# Side-chain changes in a minibinder against steroid Delta-isomerase

The starting design is a 91-residue minibinder directed at steroid Delta-isomerase from Actinomadura. All structures and binding changes here come from computational prediction, not measurement.

Target sequence: MPDHVHMKNVLRRYVELFNAGDPAAVADLYADDAVIEDPVGKPPVTGRAAIEEFYTAAMSSGVRLALVGEPRASYADRAAMAFTARLPGLLIEGIEVMTFDEDGRVARMEAFWGPDDFGHPTGE

Starting binder sequence: SAEFYKRQLDKAFNRFKDAGVERVPYDPKGKEVKLPLVTGSRYFFLGVAGRVGESLEKELGPNIPEEIFMKVLDKELDKALDKAIEEHRAQ

Predicted starting complex, target first:
Amino acid sequence: MPDHVHMKNVLRRYVELFNAGDPAAVADLYADDAVIEDPVGKPPVTGRAAIEEFYTAAMSSGVRLALVGEPRASYADRAAMAFTARLPGLLIEGIEVMTFDEDGRVARMEAFWGPDDFGHPTGE
Amino acid sequence: SAEFYKRQLDKAFNRFKDAGVERVPYDPKGKEVKLPLVTGSRYFFLGVAGRVGESLEKELGPNIPEEIFMKVLDKELDKALDKAIEEHRAQ
Repeated sequence: MPDHVHMKNVLRRYVELFNAGDPAAVADLYADDAVIEDPVGKPPVTGRAAIEEFYTAAMSSGVRLALVGEPRASYADRAAMAFTARLPGLLIEGIEVMTFDEDGRVARMEAFWGPDDFGHPTGE
Repeated sequence: SAEFYKRQLDKAFNRFKDAGVERVPYDPKGKEVKLPLVTGSRYFFLGVAGRVGESLEKELGPNIPEEIFMKVLDKELDKALDKAIEEHRAQ
């Protein structure tokens, strides 16, 4: 079972790798048969090839991710973070939960956001 | 506002669906990727939003007024959808 330090570090690394623009590196965090639900309630993305395609598209939009606060974890196999996804003129706020397998890879990622989580970035 | 962005996301999805597009083209760097309808319409929208934001930032600087962003995005999304659907039908 992955410990909470490992799970938190994977969430931090996920943000770093996403912003580096390397979809293969982000996909490498995932188990071969992993599932992405982004957002939860829409058809899932399953498997390495589809996950890499998903991140290729996401990174190509030019969006930049940032943690809001620190990742959180507990005694089980899951960790969560609040995040922002930012473009010039557009801000998306969400929560992401990752579930890990016994080898410490991401088996499932669930992102929570909807149309009312879109906003305009302030000039601050 | 949330209602504006919901309307834009719904527009992208429904326009492709009504045109019979099952896999949406998404061409961020000249290498077209085709995505399933739900995911594809979302990234199509985000692609347009990103280009609008980048263009307005060059013209107006980093503090883009929200009303200008929304107005330009609404117009540019319609144009991008028209073009993408026209290209689909030409094949």

The binder's two strands lie along the target helix spanning Glu53 to Ser61. On binder helix 2, Thr39 and Tyr43 meet that same helix, while Arg42 reaches target Asp38 and Trp113. Binder helix 1 rests against target Pro115, Asp116 and Phe118, and binder Ile64 and Phe69 cover the target's Pro88 to Leu90 stretch.

## 1. Pro28 to Phe

Pro28 to Phe makes the design bind the target better in the prediction. On binder strand 1, proline meets only target Ser60, whereas phenylalanine also reaches Pro23, Thr56 and Met59. Covering this largely nonpolar patch probably outweighs the hydrogen bonds lost by binder Tyr26 and Glu66. The mutant becomes the running best.

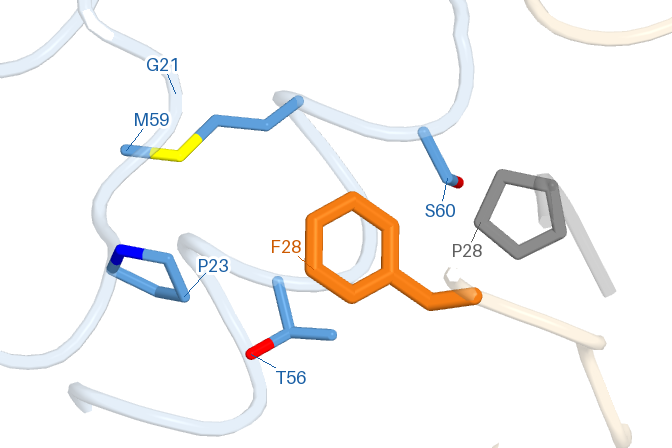
Pro28 to Phe, with the old binder laid onto the new pose, shows the old side chain in gray, the new in orange, and target Pro23, Thr56, Met59 and Ser60 in blue. Throughout, dashed lines are the polar contacts of just the one model drawn; the discussion ignores those that don't recur across predictions.

## 2. Gly53 to Phe

Compared with the running best, binder Gly53 to Phe produces far looser predicted binding. The glycine, on helix 2, just grazes target Pro88. The mutant cannot be placed reliably on the target, so its contacts offer no explanation, though a ring may simply have no room here. Gly53 stays.

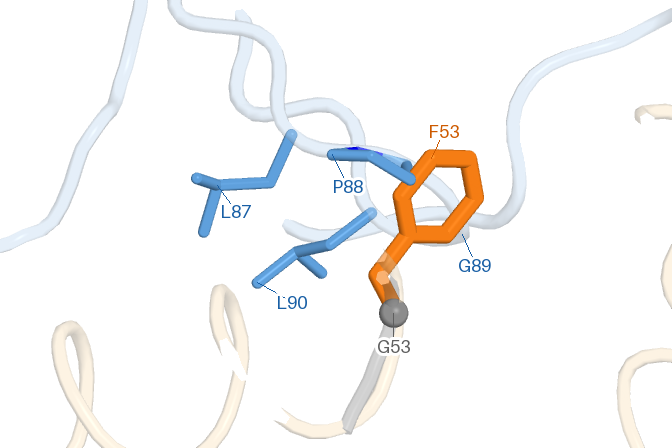
Gly53 to Phe, laid onto the earlier pose, appears beside target Leu87, Pro88, Gly89 and Leu90.

## 3. Ala2 to Lys

The modelled interaction of the Ala2 to Lys mutant keeps about the strength of the running best. At the start of binder helix 1, lysine retains alanine's contact with target Asp116 and adds hydrogen bonds to the backbone of Asp116 and Phe118. These may barely repay the cost of restraining a flexible side chain. The mutation is not kept.

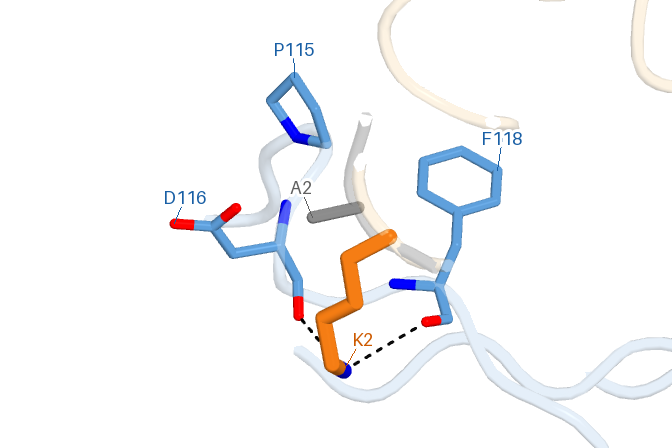
Ala2 to Lys is shown with target Pro115, Asp116 and Phe118.

## 4. Phe69 to Thr

With Phe69 to Thr, the binder is predicted to hold the target far less firmly. The ring on helix 3 lies against target Gly89 and Leu90, but threonine only brushes Gly89 and His120. Binder Glu57 and Ile64 also lose target Pro88, suggesting that the ring helps seat this whole region. Phe69 stays.

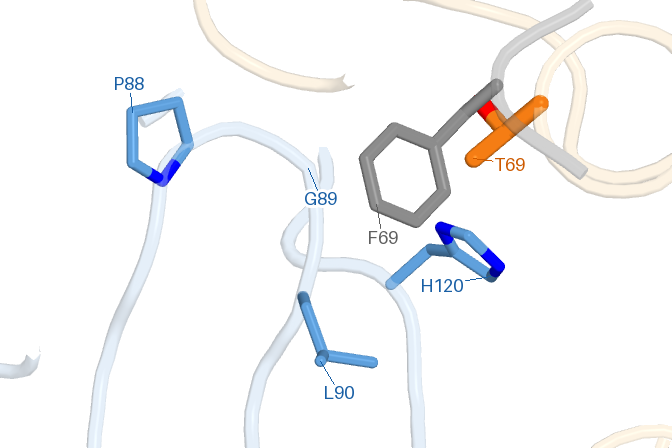
Phe69 to Thr is shown with target Pro88, Gly89, Leu90 and His120.

## 5. Ala2 to Ser

Ala2 to Ser seems binding-neutral in the prediction. Serine touches target Asp116 as alanine does, and nothing shifts elsewhere, so the added hydroxyl appears to find no useful partner. The running best is unchanged.

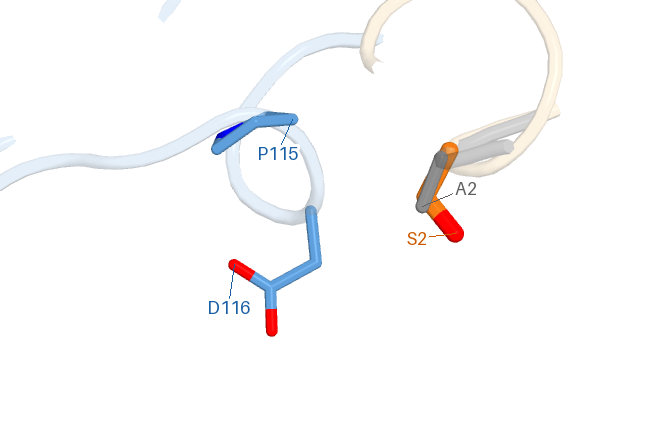
Ala2 to Ser appears beside target Pro115 and Asp116.

## 6. Phe28 to Leu

For Phe28 to Leu, the computed verdict is an impaired binder. Leucine keeps target Thr56 and Ser60 but gives up Pro23 and Met59, and binder Val33 loses target Thr56. Hydrophobicity alone seems insufficient without the ring's reach. Phe28 stays.

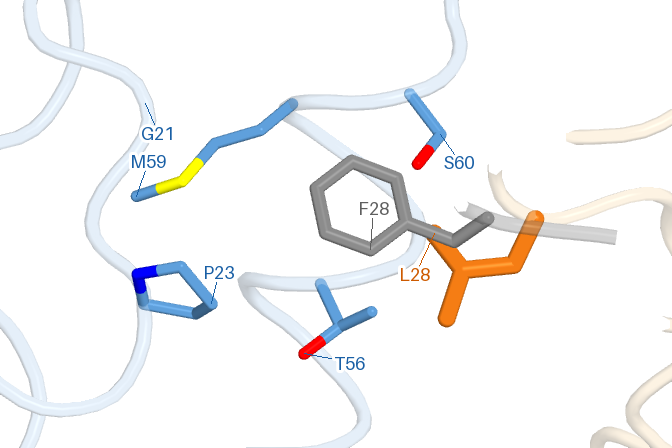
Phe28 to Leu is shown with target Pro23, Thr56, Met59 and Ser60.

## 7. Phe28 to Asn

Phe28 to Asn is predicted to make the design bind worse. Asparagine forms a hydrogen bond with target Ser60 but loses Pro23, Thr56 and Met59. That polar link apparently cannot replace broad nonpolar contact, and the mutation is dropped.

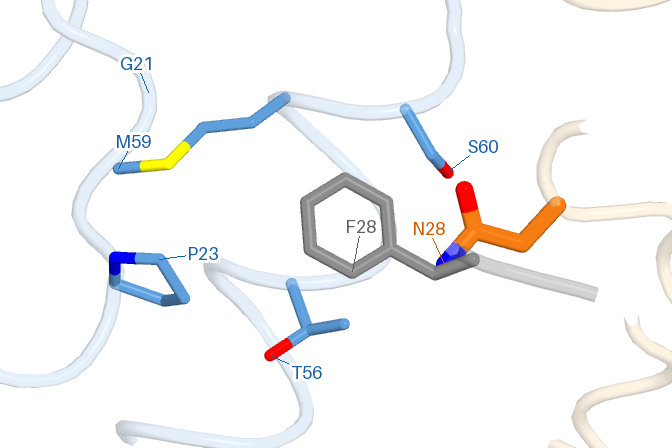
Phe28 to Asn appears with target Pro23, Thr56, Met59 and Ser60.

## 8. Phe69 to Ile

Phe69 to Ile produces much looser modelled binding than the running best. Like threonine, isoleucine loses target Leu90 and only skims Gly89 and His120, while binder Glu57 and Ile64 again part from target Pro88. Since polar and nonpolar replacements fare alike, their shorter, beta-branched shape is the likelier problem. Phe69 is retained.

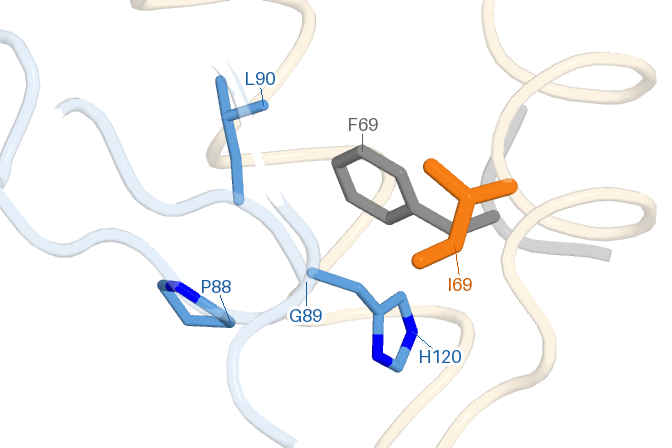
Phe69 to Ile appears with target Pro88, Gly89, Leu90 and His120.

## 9. Tyr26 to Leu

The Tyr26 to Leu mutant gains a great deal of predicted binding strength over the running best. Both side chains rest on target Ala57 from strand 1. Elsewhere there are only losses, between binder Val33 and target Glu53 and between binder Tyr43 and target Phe54, so the contacts do not explain the gain. Tyrosine's hydrogen bonds are already absent in the Phe28 background, and a compact nonpolar residue may fit more easily. Leu26 is carried forward.

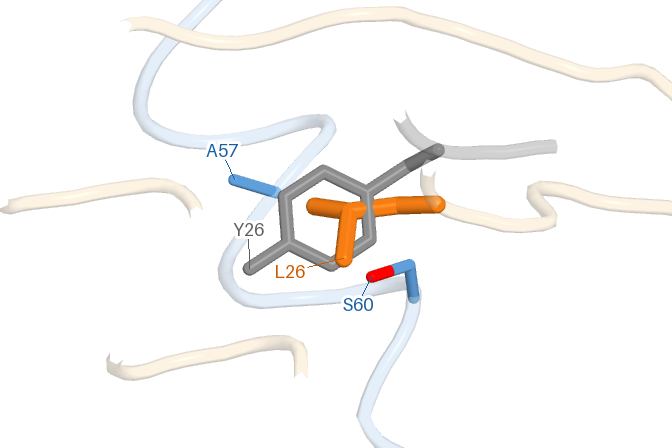
Tyr26 to Leu is shown beside target Ala57 and Ser60.

## 10. Tyr5 to Trp

With Tyr5 to Trp, the binder is expected to hold the target about as firmly. Either ring on helix 1 lies against target Leu90 and Phe118. Other binder residues gain contact with target Leu87 and His120 and lose it with Pro88 and Leu90, changes that may cancel. Tyr5 stays.

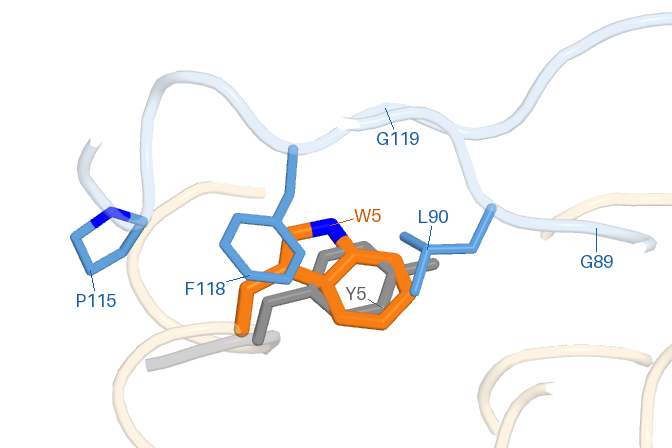
Tyr5 to Trp is shown with target Leu90, Pro115 and Phe118.

## 11. Phe28 to His

Phe28 to His seems to hurt predicted binding severely. Histidine still meets target Thr56, Met59 and Ser60 but misses Pro23, and binder Arg42 loses its hydrogen bond to target Asp38. A smaller, more polar ring probably suits this patch poorly. The running best keeps Phe28.

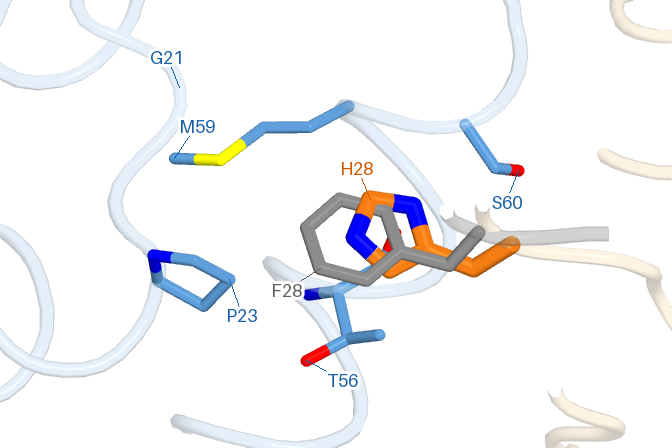
Phe28 to His appears beside target Pro23, Thr56, Met59 and Ser60.

## 12. Ile64 to Phe

The computed verdict on Ile64 to Phe is an improved binder. This loop residue keeps its backbone hydrogen bond to target His120 and trades contact with Pro88 for contact with Gly89 and His120. Binder Asn63 gains a hydrogen bond to the backbone of target Gly123, while binder Leu46 and Phe69 reach target Leu87 and His120, respectively. The flat ring plausibly settles the loop against the histidine. Phe64 joins the running best.

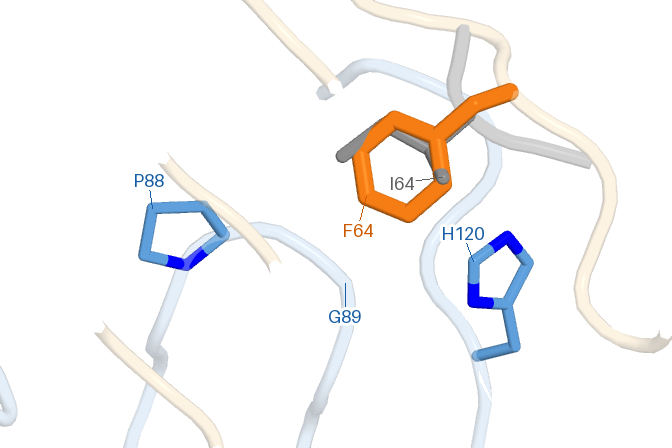
Ile64 to Phe is shown with target Pro88, Gly89 and His120.

## 13. Asp27 to Ile

Asp27 to Ile makes no appreciable difference to predicted binding. Either residue on strand 1 has only glancing contact with target Ser60. Side chains alternate sides along a strand, so this one probably points away while its neighbours face the target. Asp27 stays.

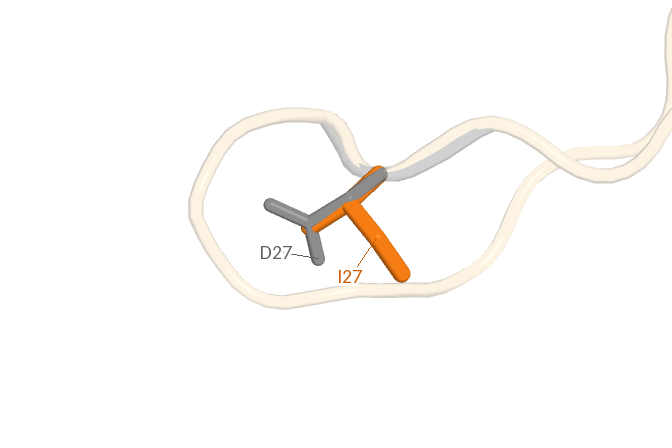
Asp27 to Ile is shown with no target residue close enough to draw.

## 14. Arg42 to Glu

Set against the running best, Arg42 to Glu produces far looser computed binding. Arginine on helix 2 hydrogen-bonds to the backbone of target Asp38 and leans on Trp113. Glutamate gives up both and forms a salt bridge with target Lys42, while binder Leu46 and Asn63 lose their links to target Ile92 and Gly123. The new charge pair apparently cannot replace arginine's length and hydrogen-bond donors. Arg42 stays.

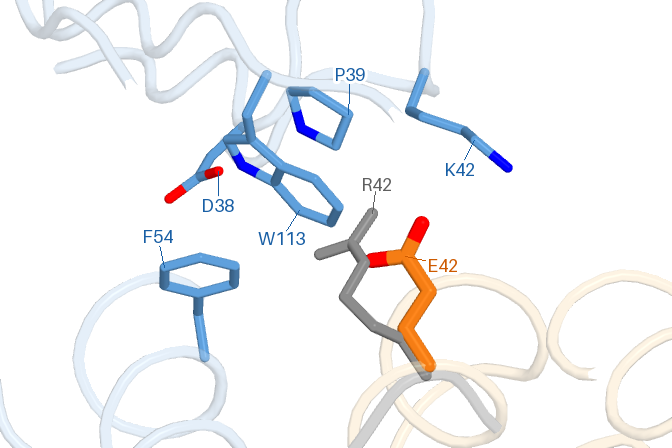
Binder Arg42 to Glu appears with target Asp38, Lys42 and Trp113.

## 15. Leu35 to Ala

The modelled interaction of the Leu35 to Ala mutant gains strength over the running best. Leucine on strand 2 presses against target Glu53 and Ala57, which alanine hardly reaches, and binder Val38 gains contact with target Lys42. Removing bulk beside a charged residue may let the neighbouring surfaces settle together. Ala35 is carried forward.

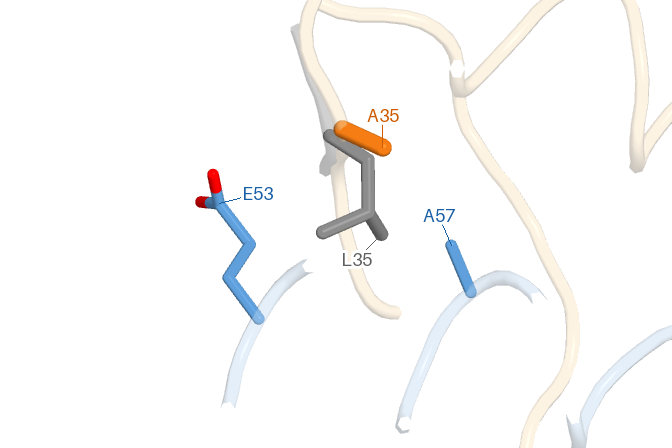
Leu35 to Ala is shown beside target Glu53 and Ala57.

## 16. Ala2 to Lys

With Ala2 to Lys in this newer background, the binder is predicted to hold the target about as firmly. Lysine keeps the contact with target Asp116 and adds a hydrogen bond to the backbone of Phe118, perhaps offset by competition from water. Ala2 stays.

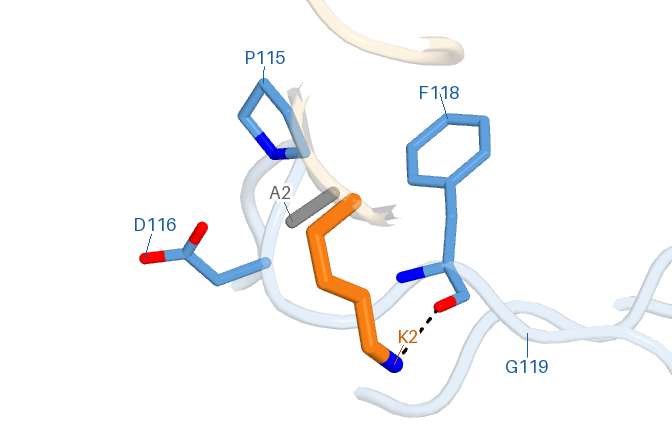
Ala2 to Lys appears with target Pro115, Asp116, Phe118 and Gly119.

## The best design and what the predictions favor

The best design overall is mutant 15, which combines Pro28 to Phe, Tyr26 to Leu, Ile64 to Phe and Leu35 to Ala. Its predicted binding is far better than that of the start, and its interface is modelled with confidence.

Final binder sequence: SAEFYKRQLDKAFNRFKDAGVERVPLDFKGKEVKAPLVTGSRYFFLGVAGRVGESLEKELGPNFPEEIFMKVLDKELDKALDKAIEEHRAQ

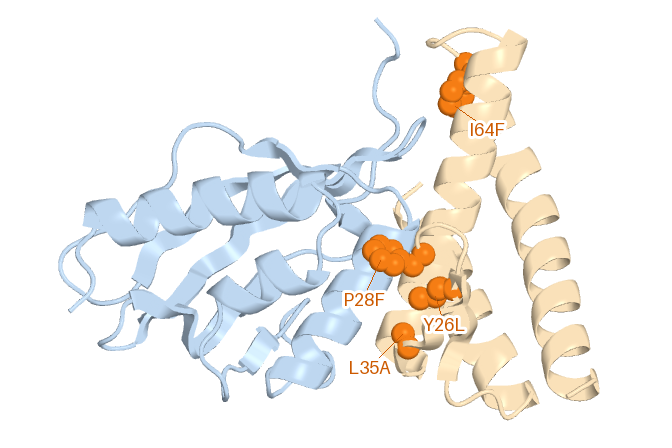
The final complex shows the target in pale blue and the binder in pale orange, with side chains that differ from the start as orange spheres.

The predictions favor phenylalanine at binder position 28, spanning target Pro23, Thr56, Met59 and Ser60, and at positions 64 and 69, against target Gly89 and His120. At binder position 42 they favor arginine, which reaches the target's Asp38 backbone and Trp113. Opposite target Ala57 they prefer less bulk, with leucine at binder position 26 and alanine at 35. The substitutions tried at binder positions 2, 5 and 27 matter little.

The binder changes to avoid, by these predictions, are smaller or more polar residues at 28, short branched ones at 69, a charge reversal at 42 and a bulky ring in place of Gly53. An added hydrogen bond or salt bridge is no guarantee of progress: the modelled interface favors side chains whose size and shape match the target surface they face.